The target is an IrrE N-terminal-like domain-containing protein from Burkholderiaceae.

Target sequence: MAEGKAVRPRRIRVLGKRYDISYVTEDQLPDAYGLCHRGEQRIEIRDGLPAGEEADTVLHEILHAILHGMGVQLSEAVEEKFVLATASGLISVLQDNPKFSKWLIKPRG

Starting minibinder sequence: QLKLSPENLKKLKEVAKDPELAELFIQVIEEFGEVVEDEAEEEGYDGSKAKKALKEFAKEVVNA

Predicted structure:
């Protein structure tokens, strides 16, 4: 079934680097819904989140990975605020514009 | 052209008030466009139009 928008990514490429994405238990990640291990090219996402929360969290960590790959130096607090606003904006535009979203990943017209 | 809720636009504009963060937002959205392109290519699709559209979205947010 190739219509899925619910297929959870397990690997992505960010700035030429391959990141592994794992979905882990609460015990493995007790303090956050997601974590980007910057030097290890590895992202952890808490399993069992509602689908919308999971998508937001995955995007959130991808944005951290992008910032890391760009070599951006922000304080932890500033980076988190930036990422939260950016992730919320991206999710909103993708959800509120379904033709645009389908076009982004299925450019067949 | 693209719809964005007033609440999300407000959050993004607050971040974009800092010129360095506004520039960074555009760059980050551009790089996210490359992530989208990579995923599209893995699925057998062309994501190059999506990257351009996301960059234009980021510019619209900054300039709104």
């Amino acid at each position: 079934m190739a219509e899925g928008k619910a297929v959870r990514p397990r690997r992505i490429r960010v700035l030429g680097k391959r990141y592994d994405i794992s979905y882990v238990t609460e015990d493995q990640l007790p303090d956050a819904y997601g974590l980007c291990h910057r030097g290890e090219q590895r992202i952890e996402i808490r399993d069992g989140l509602p689908a919308g929360e999971e998508a937001d969290t995955v995007l959130h960590e991808i944005l951290h990975a992008i910032l890391h790959g760009m070599g951006v130096q922000l304080s932890e607090a500033v980076e988190e605020k930036f990422v939260l606003a950016t992730a919320s904006g991206l999710i909103s535009v993708l959800q509120d514009n379904p033709k645009f979203s389908k076009w982004l990943i299925k450019p067949r017209g | 052209q693209l719809k964005l809720s007033p609440e999300n636009l407000k959050k993004l504009k607050e971040v974009a008030k800092d010129p360095e963060l506004a520039e960074l937002f555009i760059q980050v959205i551009e790089e996210f466009g490359e992530v989208v392109e990579d995923e599209a290519e893995e699925e057998g699709y062309d994501g190059s139009k999506a990257k351009k559209a996301l960059k234009e979205f980021a510019k619209e947010v900054v300039n709104a």

All structures and binding effects described here are computed predictions, not measurements.

## Design 1: Phe25, Glu31 and Asp38

Compared with the starting sequence, our first working design, the binder carrying p.Phe25Trp, p.Glu31Gly and p.Asp38Gln shows a large predicted loss of affinity. Its position on the target becomes uncertain. In the binder's second helix, Phe25 originally packs against target Phe82 and Thr86, Glu31 touches target Leu15 and Ile66, and Asp38 forms a salt bridge with target Arg13. A larger ring, a helix-weakening glycine or the lost charge could each be responsible.

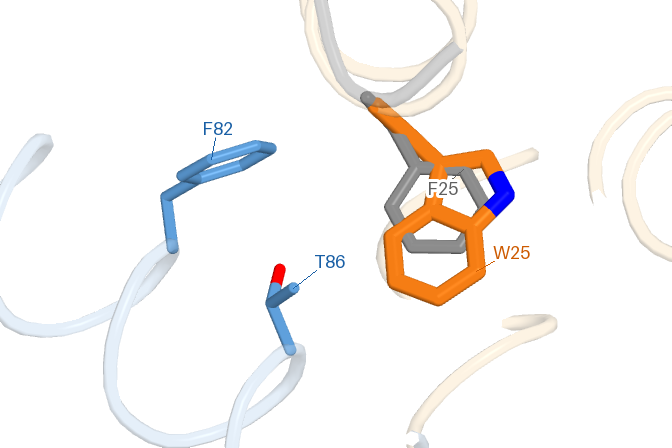
Binder p.Phe25Trp (old side chain gray, new orange) with target Phe82 and Thr86 (blue). Throughout, dashed lines are the polar contacts of just the one model drawn; some don't hold up in repeat predictions, and the text doesn't count them.

## Design 2: Lys3

For the p.Lys3Arg variant, we expect much weaker binding than the working design's. Lys3, in the binder's opening loop, makes a backbone hydrogen bond to target Asn97. Arginine keeps the positive charge but loses this bond and only grazes the target.

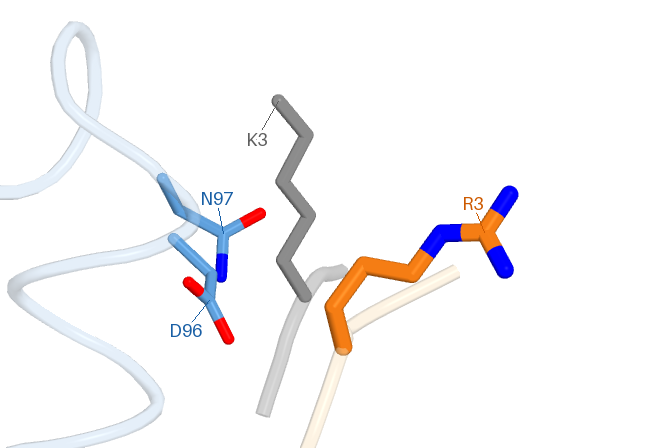
Binder p.Lys3Arg with target Asp96 and Asn97.

## Design 3: Lys3, Tyr45 and Leu54

With p.Lys3His, p.Tyr45Ile and p.Leu54Phe, predicted affinity declines sharply. His3 retains the bond to target Asn97, and Ile45, like tyrosine, lies against target Ile105, Lys106 and Pro107. Phe54 adds target Leu90 and Leu104 to leucine's contact with target Phe100. These contacts do not explain the decline.

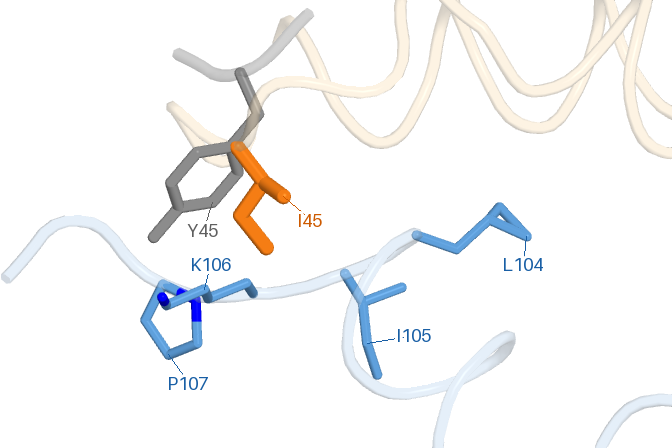
Binder p.Tyr45Ile with target Leu104 to Pro107, the old binder overlaid on the new pose.

## Design 4: Lys3

Relative to the working design, the binder carrying p.Lys3Glu shows a large computed loss of affinity. The bond to target Asn97 survives, while binder Leu12 shifts from target Ala85 to Gly89 and binder Val35 leaves target Val14. Charge reversal near target Asp96 might hurt, but arginine also fares badly, so neither charge nor the backbone bond alone explains the preference for lysine.

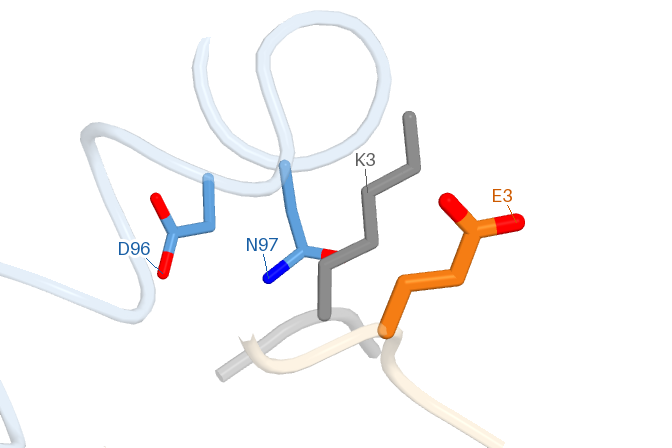
Binder p.Lys3Glu with target Asp96 and Asn97.

## Design 5: Leu2, Leu12 and Phe57

For the variant with p.Leu2Gln, p.Leu12Glu and p.Phe57Tyr, we expect far weaker binding, and no reliable pose emerges. In the working design, Leu2 packs against target Val93, Asn97 and Phe100, Leu12 against target Ala85, and Phe57 against target Val93. Each mutation brings a polar group to a largely nonpolar contact, where shedding water is probably costly.

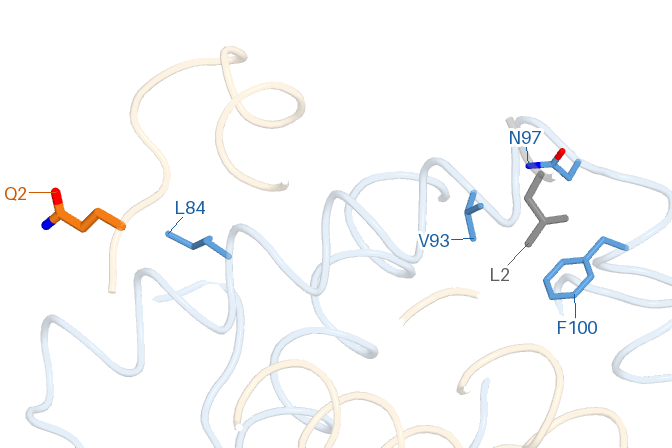
Binder p.Leu2Gln with target Leu84, Val93, Asn97 and Phe100, overlaid on the earlier design's pose.

## Design 6: Leu12 and Ala50

With p.Leu12Glu and p.Ala50Val, modelled affinity falls steeply, and the binder cannot be placed with confidence. The recurrence of Glu12 suggests that a charge is unwelcome beside target Ala85. However, valine could also crowd target Leu104, which Ala50 touches.

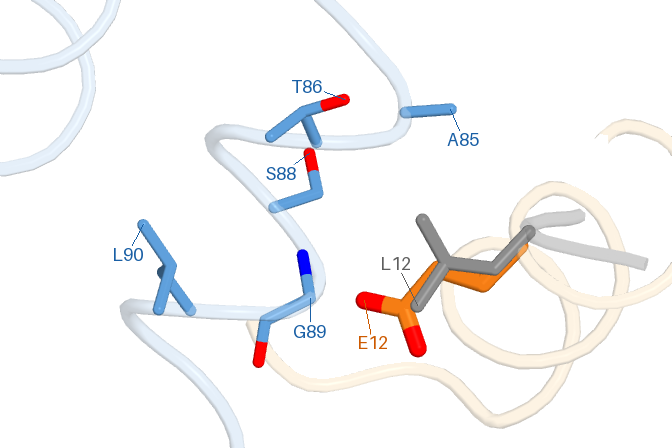
Binder p.Leu12Glu with target Ala85, Thr86, Ser88, Gly89 and Leu90.

## Design 7: Leu2 and Glu42

Against the working design, the binder carrying p.Leu2Arg and p.Glu42Asp shows a large predicted loss of affinity. Its pose is again uncertain. Arginine puts a charge where leucine meets target Val93 and Phe100, and the shorter aspartate may not sustain Glu42's salt bridge with target Arg18.

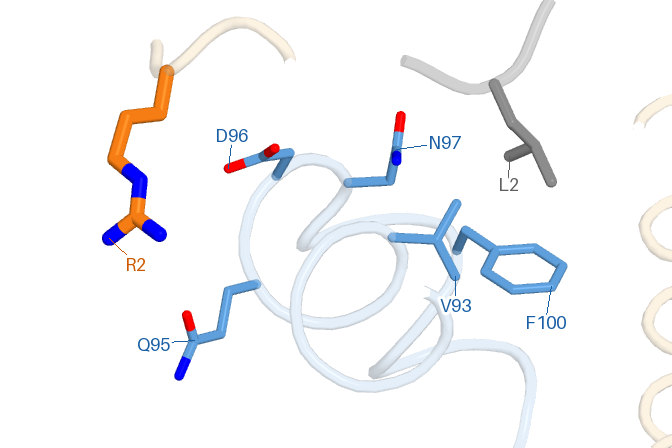
Binder p.Leu2Arg with target Val93, Gln95, Asp96, Asn97 and Phe100, overlaid on the earlier design's pose.

## Design 8: Tyr45 and Ala53

For the variant with p.Tyr45Leu and p.Ala53Gly, we expect stronger binding than the working design's. Leu45, in a binder loop, keeps target Ile105 and Lys106, gives up Pro107 and gains a backbone hydrogen bond to target Arg108. Gly53 largely withdraws from target Phe100 and Trp103, while binder Val36 and Asp46 now reach target Ile105 and Lys106, respectively. The smaller side chains may let the binder settle against the target's tail, although their contributions cannot be separated. This becomes the working design.

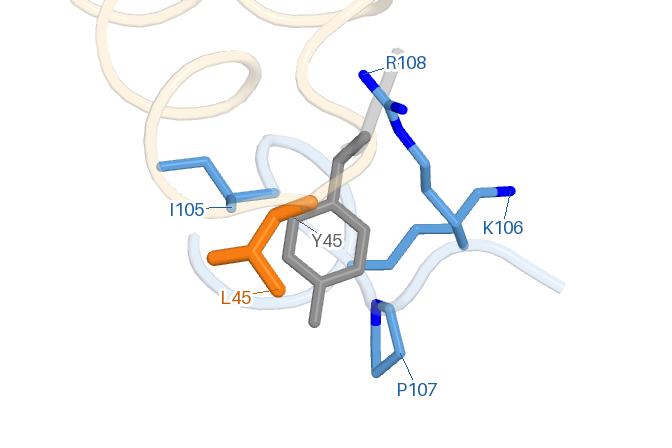
Binder p.Tyr45Leu with target Ile105 to Arg108.

## Design 9: Asn8, Asp38 and Phe57

With p.Asn8Phe, p.Asp38Gln and p.Phe57Thr, predicted affinity drops greatly, leaving no dependable pose. Phenylalanine cannot reproduce Asn8's hydrogen bond to target Ser92, glutamine removes the negative charge beside target Arg13, and threonine offers target Val93 much less surface than Phe57. Any of these could matter.

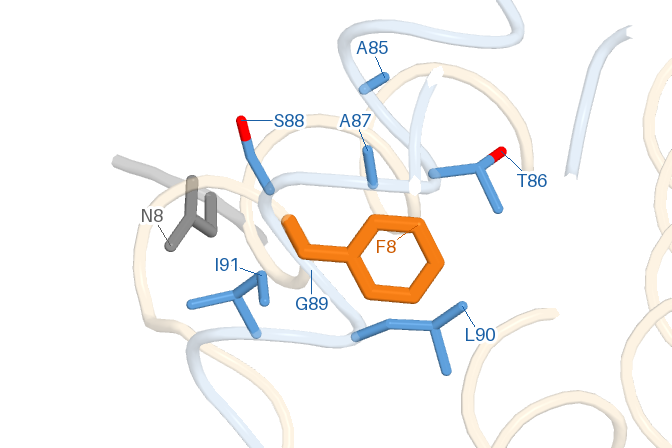
Binder p.Asn8Phe with target Ala85 to Ile91, overlaid on the earlier design's pose.

## Design 10: Val36 and Leu45

Compared with the working design, the binder carrying p.Val36Tyr and p.Leu45Trp shows a large computed loss of affinity. Where it sits is unclear. Val36 and Leu45 both pack against target Ile105, so two large rings may overfill that space.

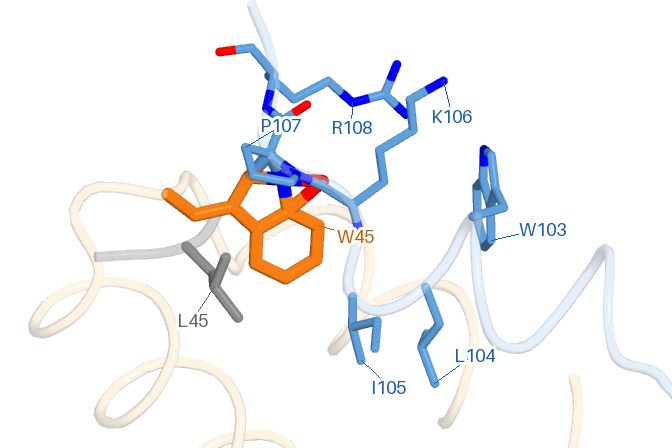
Binder p.Leu45Trp with target Trp103 to Arg108.

## Design 11: Leu4

For the p.Leu4Tyr variant, we expect weaker binding than the working design's. Leucine rests on target Gly89 and Ser92, whereas tyrosine moves to target Val93. Binder Leu2 loses its own contact with that valine, and binder Asn8 loses its hydrogen bond to target Ser92. The ring appears to displace its neighbors.

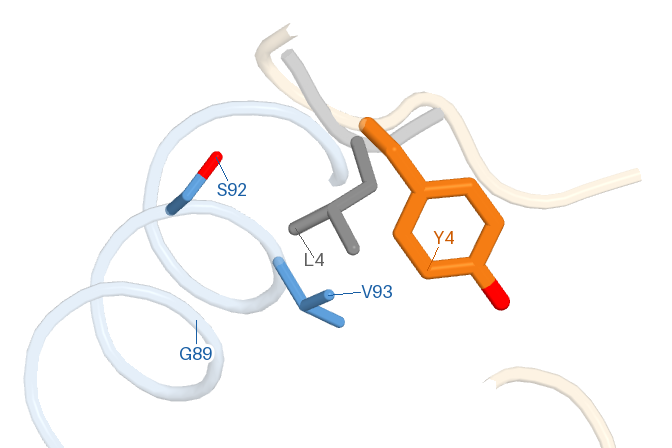
Binder p.Leu4Tyr with target Gly89, Ser92 and Val93.

## Design 12: Lys49

With p.Lys49Asn, predicted affinity improves. Lysine, in the binder's third helix, simply packs against target Trp103. Asparagine keeps that contact and adds a hydrogen bond to the tryptophan's backbone, while binder Lys52 also comes to rest on Trp103. The short amide probably suits this exposed backbone better than a long, flexible side chain. This single mutation joins the working design.

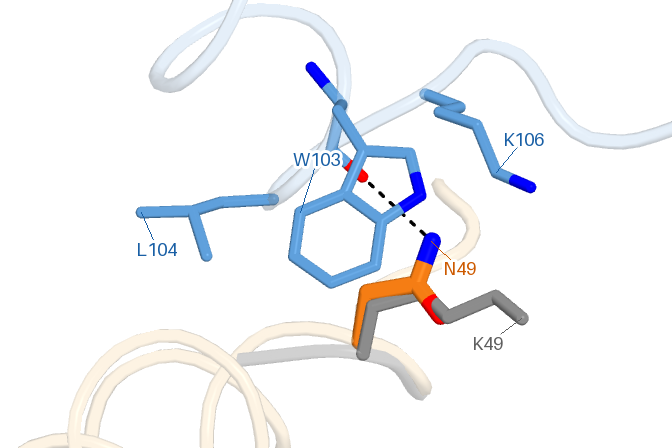
Binder p.Lys49Asn with target Trp103, Leu104 and Lys106.

## Design 13: Asn8, Leu21 and Glu39

Relative to the working design, the binder carrying p.Asn8His, p.Leu21His and p.Glu39Gln shows a predicted loss of affinity. Position 8 moves from target Ser88 and Gly89 to Ser92, Val93 and Asp96, hydrogen bonding to the last. Meanwhile, binder Leu2 leaves target Val93, and binder Leu4 leaves target Gly89 and Ser92. Positions 21 and 39 remain marginal to the interface. The new hydrogen bond does not ensure a net gain, but no single cause is isolated.

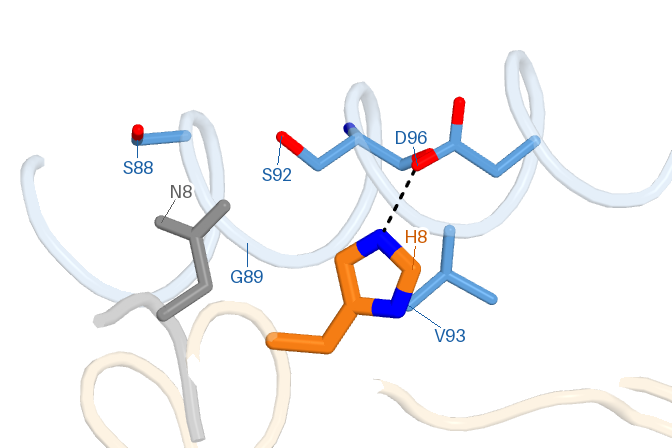
Binder p.Asn8His with target Ser88, Gly89, Ser92, Val93 and Asp96.

## Design 14: Leu2 and Leu21

For the variant with p.Leu2Val and p.Leu21Lys, we expect much weaker binding, with no trustworthy pose. Valine may be too short to span target Val93, Asn97 and Phe100. Leu21 only skims target Leu74, Val78 and Phe82, but a charge near that nonpolar patch could also be costly.

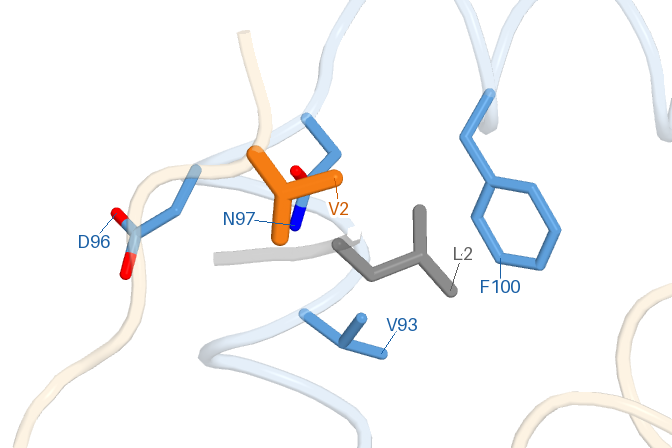
Binder p.Leu2Val with target Val93, Asp96, Asn97 and Phe100, overlaid on the earlier design's pose.

## Design 15: Gln1

With p.Gln1Asn, predicted affinity holds roughly steady. Neither amide makes a lasting contact with the target, which probably explains the tolerance. The working design keeps Gln1.

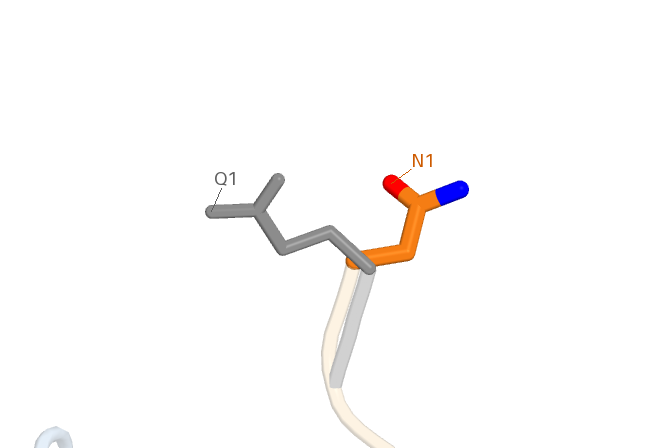
Binder p.Gln1Asn, with no target residue close enough to be drawn.

## Design 16: Lys11, Ile29 and Glu39

Against the working design, the binder carrying p.Lys11Ala, p.Ile29Met and p.Glu39Gln shows a predicted gain in affinity. Ala11 packs against target Ala85, which lysine only brushes. Met29 keeps isoleucine's partners, target Thr86 and Leu90, and Gln39 stays peripheral. In the binder's first helix, Asn8, Leu9 and Val15 gain packing on target Ser92, Gly89 and Lys81, respectively, although binder Leu2 and Leu4 lose contacts. A small alanine and a flexible methionine may allow closer seating, but neither can be credited alone. All three mutations are kept.

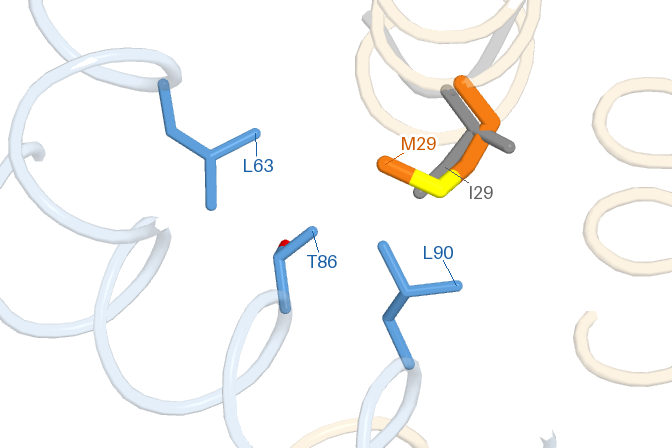
Binder p.Ile29Met with target Leu63, Thr86 and Leu90.

## The final design and the target's preferences

Design 16 is the best overall, combining p.Lys11Ala, p.Ile29Met, p.Glu39Gln, p.Tyr45Leu, p.Lys49Asn and p.Ala53Gly. It has a confidently modelled interface and is predicted to bind far better than the starting binder.

Final sequence: QLKLSPENLKALKEVAKDPELAELFIQVMEEFGEVVEDQAEEEGLDGSNAKKGLKEFAKEVVNA

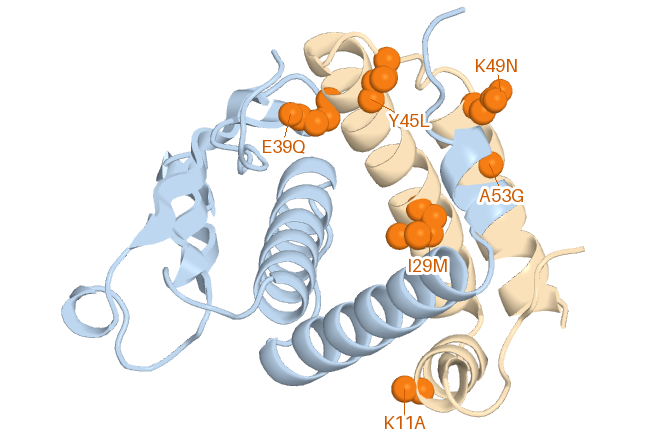
The final complex, with the target pale blue, the binder pale orange and side chains that differ from the start as orange spheres.

The predictions favor a nonpolar core on the binder's second helix. Binder Leu24, Phe25, Val28, Met29 and Phe32 cover target Leu59, Ile62, Ile66, Leu67, Phe82, Thr86 and Leu90, flanked by binder Phe57 on target Leu90 and Val93. An acidic Asp38 pairs with target Arg13. Much of this core is never varied, so its importance is inferred from contacts.

Along the target's tail, the models favor moderate aliphatic side chains at binder positions 36 and 45, accompanied by Gly53, with Asp46 pairing with target Lys106. The clearest single gain is binder Asn49, which bonds to the backbone of target Trp103. Near the binder's N terminus, they favor keeping Leu2, Lys3, Leu4 and Asn8, with nonpolar Ala11 and Leu12 against target Ala85.

The predictions argue against arginine or glutamate at binder position 3 and tyrosine at position 4. Less certainly, because the mutations come in combinations, they also disfavor replacing Leu2 or Phe57, placing a charge at position 12, neutralizing Asp38, or putting large rings at both 36 and 45.